# Mutating a minibinder against NusG

The target is the transcription termination/antitermination protein NusG from Bacillota, possibly a single domain of it.

Target sequence: MSDAAKWYVVHTYSGYENKVASSIEKAVENRKLHDLITAVNIPVERVTEVKDGKTREIERKLFPGYVLVKMILTDESWYLVRNTRGCTGFVGPNSNKPLPLSDEEVLKMGVEKREIEINYQLGDSVRVIDGPLAGFIGVVDELEPEKNKVRVVVSMFGRETPVELELDQVETLGD

Starting minibinder: SAEELYERHMSRLREVNERMKSYMERFEEMEERGEDPDELWEEFRETFEREEAELYGDFMAFIRALQ

Predicted complex (target, then binder):
């Protein structure tokens, strides 16, 4: 029987988020349960603050009172988390049967960042590597990394056709 | 709106956490005395079962409203 680790939401007593996360991580290390509990995360946003004409980066908790745990749900992992001091229980319709976050919910909570590293920029020659135009070559015409969008002008039969693609559907041709 | 759902959830969370405070103090006292807290943990969970379910609903409504 093979189960993939999923993200679960754990409710904590107010102000205990860091203590709960640290306690879970320590217990995982002490009991050598890294195969079952693979990550603990407290979602934060990084906010740029301007103070006295200088910029500073501040972290604010996105979901105060909650800690996220990536784990395979077993009696061992369940008890480890539930028995952590300051943890009130798993979030779910039944606290004895935690419900994992869907892939969409994981992204919305920001616990797994979409790391989009691109090796191309405006004006670069690129190849489309996915989708119905895979294999075609074009030039980057517009780039909106924050929206996961790139516009590539593809040359087909002597005609230039602008197409909108996702960042990972395109790769540089090299130099 | 997601902002309204967030504020509603946070307001309820603060109210529930305030009611939980006495239980957390009792857990700390039992720990200092070396006592087994298992029965108090079960009482705690039973006492707040409804509140946890409502917090779950509010929280998930907020998450679903995010873009």
């Amino acid at each position: 029987m093979s189960d993939a680790a999923k993200w679960y939401v754990v409710h904590t007593y107010s102000g205990y988020e860091n203590k709960v996360a640290s306690s879970i991580e320590k217990a995982v290390e002490n009991r050598k349960l890294h195969d079952l509990i693979t990550a603990v995360n407290i979602p934060v946003e990084r906010v740029t603050e301007v103070k006295d004409g200088k910029t500073r980066e501040i972290e604010r908790k996105l979901f105060p009172g909650y800690v996220l745990v990536k784990m395979i749900l077993t009696d061992e992992s369940w008890y480890l988390v539930r028995n952590t001091r300051g943890c009130t229980g798993f979030v779910g319709p039944n606290s004895n049967k935690p419900l994992p976050l869907s892939d969409e919910e994981v992204l919305k909570m920001g616990v797994e960042k979409r790391e989009i590293e691109i090796n191309y920029q405006l004006g670069d020659s690129v190849r489309v590597i996915d989708g119905p135009l895979a294999g075609f070559i074009g030039v980057v015409d517009e780039l909106e990394p924050e929206k996961n969008k790139v516009r590539v002008v593809v040359s087909m039969f002597g005609r230039e056709t602008p197409v909108e693609l996702e960042l990972d559907q395109v790769e540089t041709l090299g130099d | 709106s997601a902002e309204e759902l967030y504020e509603r959830h946070m307001s309820r969370l603060r109210e529930v956490n305030e009611r939980m405070k006495s239980y957390m103090e009792r857990f700390e006292e039992m720990e200092e005395r070396g006592e087994d807290p298992d029965e108090l943990w079960e009482e705690f969970r039973e006492t707040f079962e409804r509140e946890e379910a409502e917090l779950y609903g509010d929280f998930m409504a907020f998450i679903r409203a995010l873009q």

Every structure and outcome here reflects a computer's prediction of the interface, not a laboratory measurement.

## Around the target's Arg82 and Phe63

Round 1 applied Y6F+R45K to the starting design, the first incumbent. In binder helix 1, Tyr6 grazed the target's Leu62 and Pro64. In helix 2, Arg45 lay against the target's Arg82 and hydrogen-bonded to its backbone despite their like charges. The variant ranked lower and could not be placed reliably on the target. Lysine may be a poor substitute for arginine's broad, hydrogen-bonding guanidinium group, although Tyr6 lost its hydroxyl at the same time.

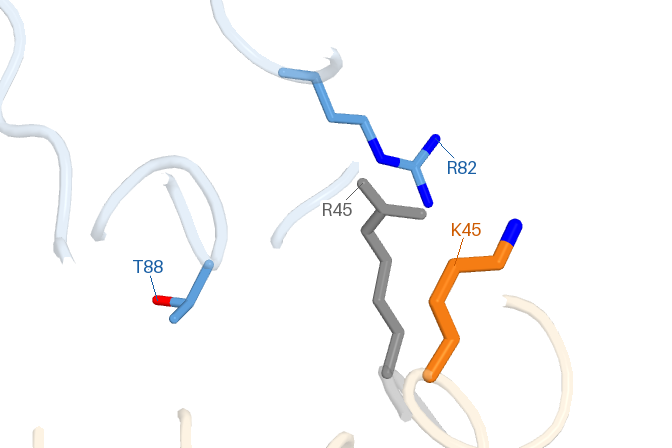
R45K laid onto the earlier pose, with the old side chain gray, the new one orange, and the target's Arg82 and Thr88 blue. The close-ups each come from a single predicted structure, whose polar contacts are dashed; the text goes by what most predictions agree on, which may be fewer bonds.

Round 2 tried Y6D+I63N, changing the lightly engaged Tyr6 and the helix 2 residue Ile63, which nestled against the target's Phe63, Glu105 and Met109. This was a poorer predicted binder, and its position on the target was uncertain. Polar asparagine probably suited that largely greasy patch badly, but the aspartate may have contributed.

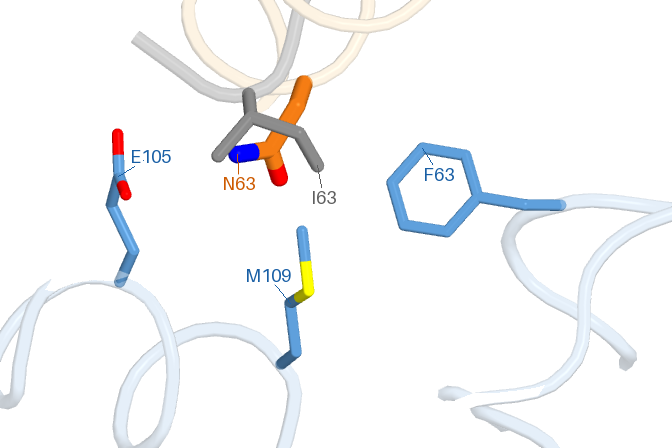
I63N beside the target's Phe63, Glu105 and Met109.

Round 3 introduced H9W+F44I. His9, in binder helix 1, touched and hydrogen-bonded to the target's Tyr66, while Phe44, in helix 2, rested on the target's Thr88. The modelled interface improved, making this the incumbent. Trp9 kept the hydrogen bond and also reached the target's Phe63, whereas Ile44 only brushed Thr88. Elsewhere, the binder's Phe27 met the target's Tyr16, and its Asp36 and Asp38 formed salt bridges with the target's Arg85. Indole's larger face plausibly helped, though neither mutation was tested alone.

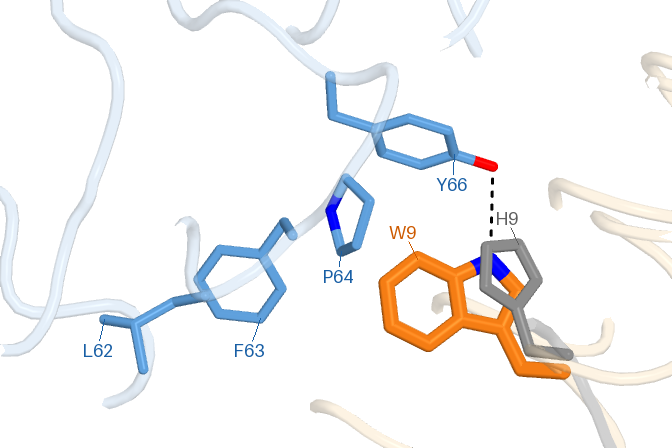
H9W among the target's Leu62, Phe63, Pro64 and Tyr66.

## The target's Ser14 loop and the binder's C-terminal end

In round 4, N17Q+F62Y altered the binder's Asn17, which touched the target's Tyr13 and hydrogen-bonded to Ser14, and Phe62, which leaned on the target's Phe63. The pair was expected to enhance affinity and was carried forward. Gln17 lay against both Tyr13 and Ser14, without the earlier hydrogen bond, and Tyr62 retained its aromatic partner. Glutamine's extra reach may fit this loop better, but the contacts leave the gain largely unexplained.

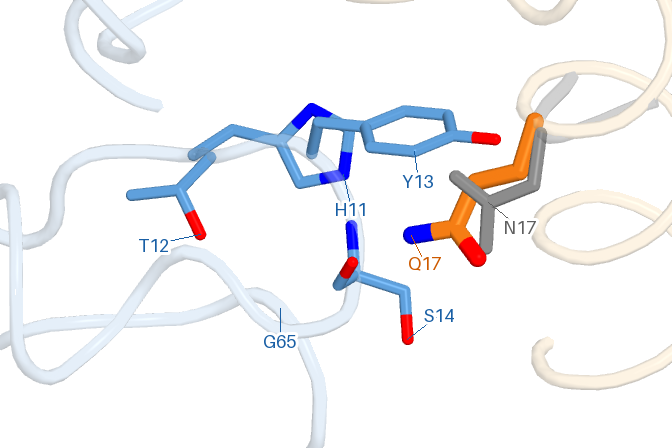
N17Q beside the target's His11 to Ser14 and Gly65.

Round 5 combined E28A+I63W. The binder's Glu28 skimmed the target's Tyr16, and Ile63 still sat against the target's Phe63, Glu105 and Met109. The design ranked far lower. Ala28 made no lasting contact, and Trp63 exchanged Phe63 for the target's Leu101. Some contacts appeared elsewhere, but the binder's Met20 left the target's Tyr13 and Thr88. The bulky indole may have shifted the helices.

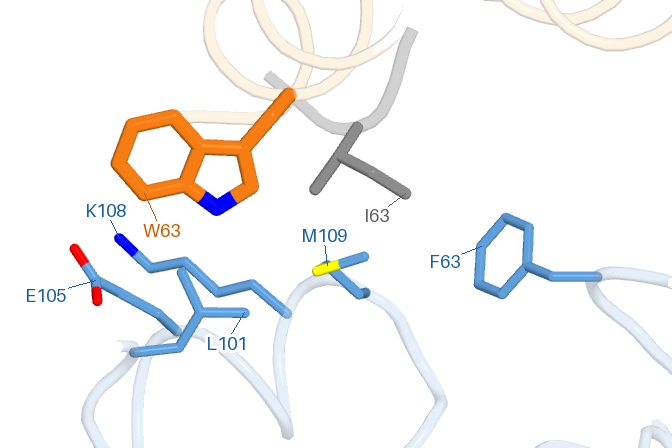
I63W with the target's Phe63, Leu101, Glu105, Lys108 and Met109.

Round 6 made K21Y+L66D. Lys21 of binder helix 1 scarcely reached the target's Tyr13. Leu66, in the binder's tail, lay along the target's Lys108 and hydrogen-bonded to it through its own backbone. The modelled interface deteriorated. Tyr21 remained peripheral, Asp66 had no persistent partner, and the binder's Arg64 also lost its backbone bond to Lys108. An opposite charge apparently could not replace leucine's fit along the lysine.

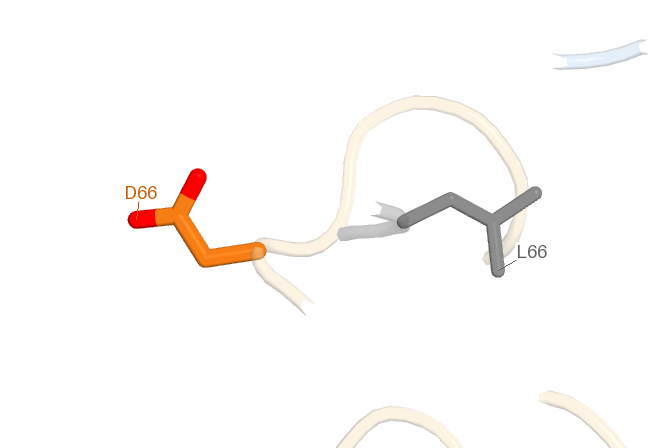
L66D, with the old binder laid onto the new pose and no target residue near enough to draw.

## The target's Arg82–Pro93 stretch and Tyr13 region

Round 7 tested F27L+R45E. The binder's Phe27 contacted the target's Tyr16, while Arg45 now hydrogen-bonded to the backbone of the target's Arg82, Thr84 and Cys87. The result was a much poorer predicted binder, with no dependable placement. Glutamate might seem a natural partner for Arg82, but it cannot donate hydrogen bonds to backbone carbonyls. Together with round 1, this suggested that arginine's bonding pattern mattered more than charge, although the loss of Phe27's ring may also have hurt.

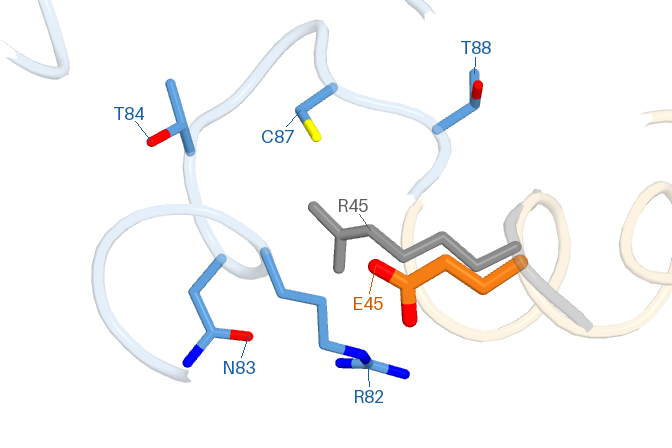
R45E laid onto the earlier pose, near the target's Arg82, Asn83, Thr84, Cys87 and Thr88.

Y56N+R64K followed in round 8, both in binder helix 2. Tyr56 covered the target's Val91, Gly92 and Pro93, and Arg64 made a salt bridge with the target's Glu105 and a backbone bond to Lys108. These mutations were expected to reduce affinity greatly. Asn56 reached only Val91, and Lys64 held no stable contact. A small amide probably could not cover the loop as a ring did, and keeping the charge at position 64 did not keep the salt bridge.

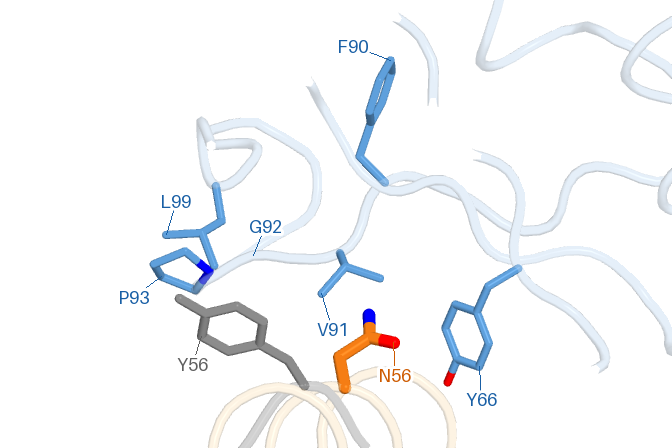
Y56N with the target's Tyr66, Phe90 to Pro93, and Leu99.

Round 9 brought M20R+E28N to binder helix 1, where Met20 touched the target's Tyr13 and Thr88 and Glu28 grazed Tyr16. The modelled interface deteriorated sharply. Arg20 kept both neighbors and added a hydrogen bond to Thr88, while Asn28 stayed marginal. However, the binder lost the bridge from Asp38 to the target's Arg85 and the bond from Arg45 to the target's Thr84. Crowding a charge into methionine's place may have disturbed that network.

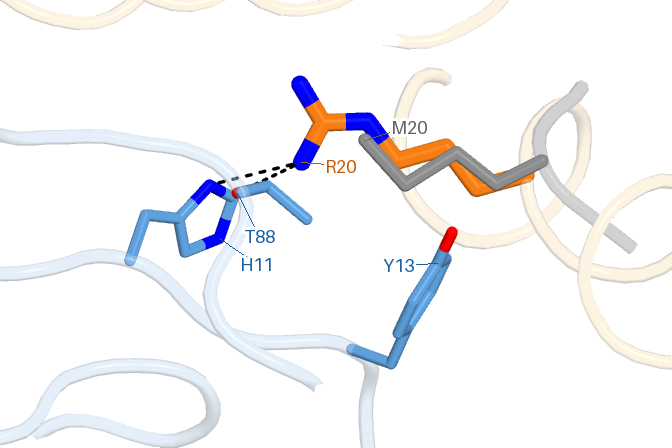
M20R near the target's His11, Tyr13 and Thr88.

Round 10 used Q17N+L66F. The binder's Gln17 lay against the target's Tyr13 and Ser14, and Leu66 held the target's Lys108. The variant ranked well below the incumbent. Asn17 regained its hydrogen bond to Ser14, while Phe66 touched Lys108 without leucine's backbone bond. The binder's Met60 also left the target's Glu105. This fit a preference for glutamine at 17, but a loosened tail could equally explain it.

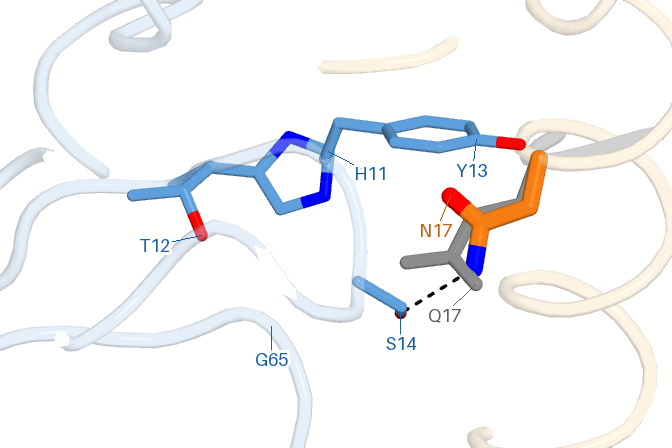
Q17N beside the target's His11 to Ser14 and Gly65.

## Binder helix 2 and the surface around the target's His11

Round 11 paired E49I+L55Y. The binder's Glu49 had no regular partner, and Leu55 only brushed the target's His11 and Tyr66. This design was a poorer predicted binder. Ile49 reached the target's Ser95, Tyr55 stayed on the fringe, and the binder's Ala53 gained contact with the target's Pro93. These added contacts do not account for the decline.

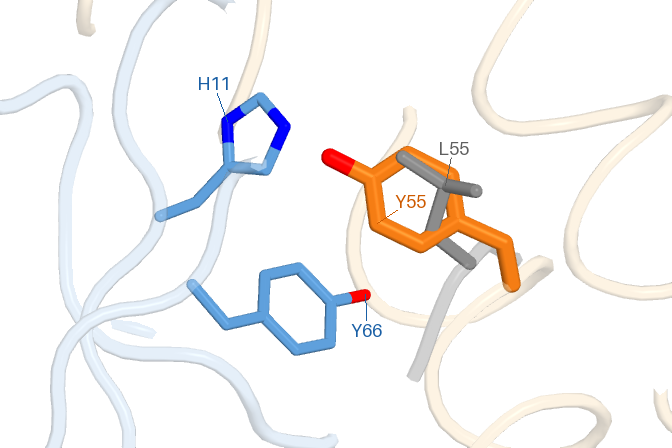
L55Y near the target's His11 and Tyr66.

In round 12 came M24V+E52L. Met24, in binder helix 1, rested on the target's Tyr13 and Tyr16. Glu52, in helix 2, touched the target's His11 and hydrogen-bonded to it and to Thr88. The variant ranked higher and became the incumbent. Val24 kept both tyrosines, and Leu52 stayed against His11 without the hydrogen bonds. The binder's Glu31 gained a salt bridge to the target's Lys19, and its Trp41 met the target's Thr88. Burying a carboxylate may have cost more than its bonds repaid, though the compact valine could share the credit.

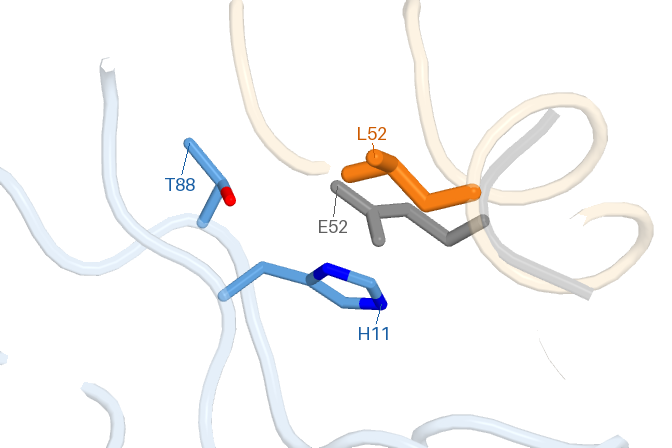
E52L beside the target's His11 and Thr88.

Round 13 examined E42Q+I44L. The binder's Glu42 formed a salt bridge with the target's Arg82, and Ile44 lightly touched Thr88. The change was expected to reduce affinity. Gln42 made only a hydrogen bond to Arg82, and Leu44 settled against Thr88 as the binder's Trp41 lost that contact. Removing the charge pair was one plausible cause, and repacking around Thr88 another.

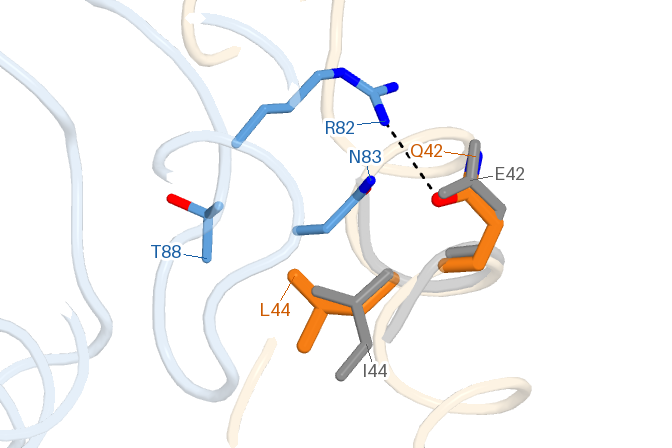
E42Q+I44L with the target's Arg82, Asn83 and Thr88.

Round 14 introduced L55N+F59Y. The binder's Leu55 grazed the target's Tyr66, while Phe59 sat among the target's Phe63, Tyr66, Val91 and Met109. The modelled interface deteriorated markedly. Asn55 hydrogen-bonded to Tyr66, but Tyr59 retained only Met109, and the binder's Met10 left the target's Pro64. The hydrophobic pocket probably had little room for a hydroxyl, although Asn55 may have added to the disruption.

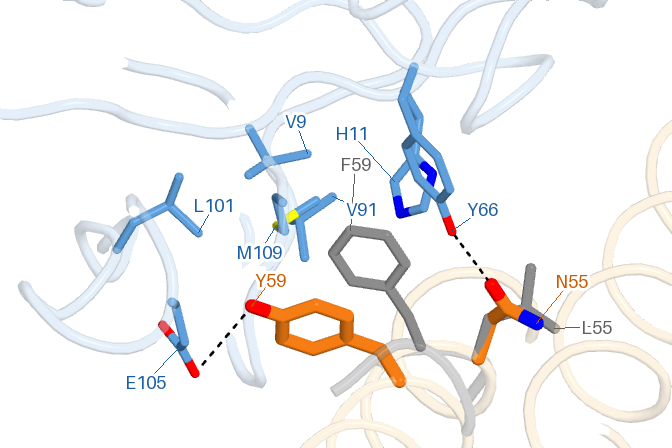
L55N+F59Y with the target's Val9, His11, Tyr66, Val91, Leu101, Glu105 and Met109.

Round 15 tried L52Q+M60R, replacing binder residues that lay against the target's His11 and Glu105, respectively. It ranked far lower. Gln52 abandoned His11 for a hydrogen bond to the backbone of the target's Gly92, and Arg60 formed a salt bridge with Glu105. Meanwhile the binder's Phe59 lost the target's Val91. The new polar links apparently did not compensate for altered packing, consistent with position 52 preferring a nonpolar residue.

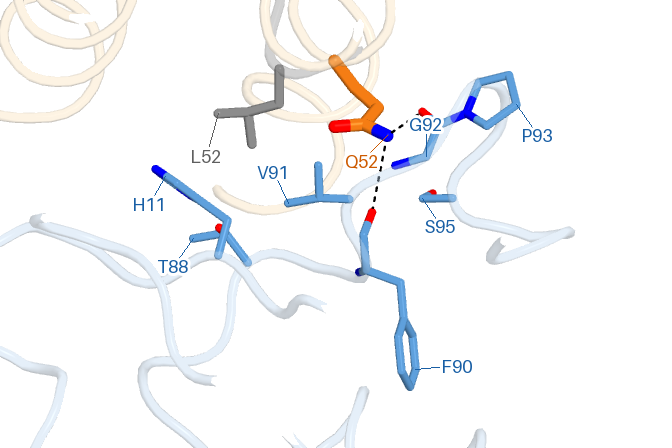
L52Q among the target's His11, Thr88, Phe90 to Pro93, and Ser95.

Round 16 made A53V+Y62F. The binder's Ala53 touched the target's Pro93, and Tyr62 leaned on the target's Phe63. This was a much poorer predicted binder. Both replacements kept those partners, but contacts shifted elsewhere, including loss of the salt bridge from the binder's Glu31 to the target's Lys19. Valine may have crowded Pro93, or Tyr62's hydroxyl may have mattered; the contacts do not settle it.

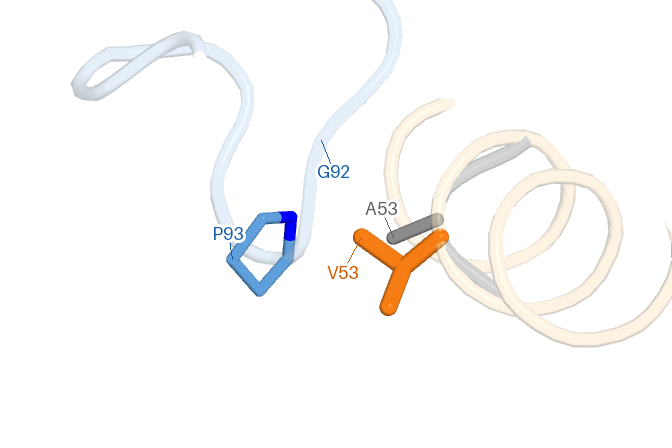
A53V beside the target's Gly92 and Pro93.

## The assembled interface

The best design was the round 12 incumbent, carrying H9W+N17Q+M24V+F44I+E52L+F62Y. It ranked far higher than the start, and its interface was predicted with confidence.

Final minibinder: SAEELYERWMSRLREVQERMKSYVERFEEMEERGEDPDELWEEIRETFERELAELYGDFMAYIRALQ

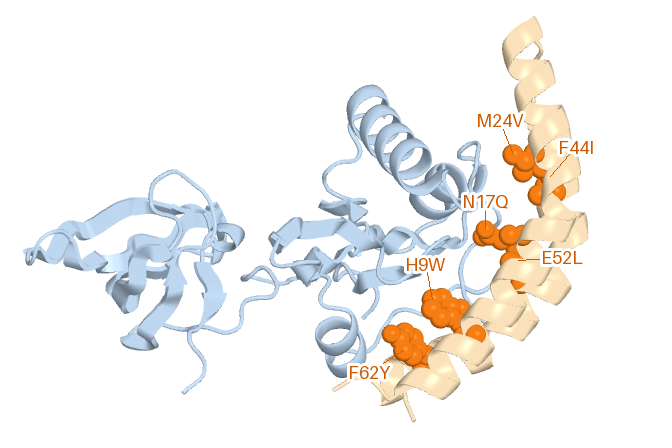
The final complex, with the target pale blue, the binder pale orange, and side chains that differ from the start as orange spheres.

## What NusG asks of a binder

Because mutations came in pairs, each preference is an inference. The predictions favor hydrophobic and aromatic coverage of the target's Phe63, Tyr66 and Met109 by the binder's Trp9, Phe59, Tyr62 and Ile63. They also favor a broad ring at binder position 56 over the target's Val91–Pro93, small Ala53 beside it, and nonpolar Leu52 against the target's His11. Along the target's Tyr13–Tyr16 stretch, the favored binder residues are Gln17, Met20, Val24 and Phe27.

The favored polar contacts are specific. The binder's Arg45 bonds to the target's backbone at Arg82, Thr84 and Cys87, while binder acids at 31, 36, 38 and 42 meet the target's Lys19, Arg85 and Arg82. Arg64 and Leu66 hold the binder's tail against the target's Glu105 and Lys108.

The predictions argue against replacing binder Arg45 on charge alone, putting polar groups at 20, 52 or 59, shrinking 56, or making 63 polar or bulky. An added hydrogen bond or salt bridge often came with a lower ranking when established contacts were lost around it.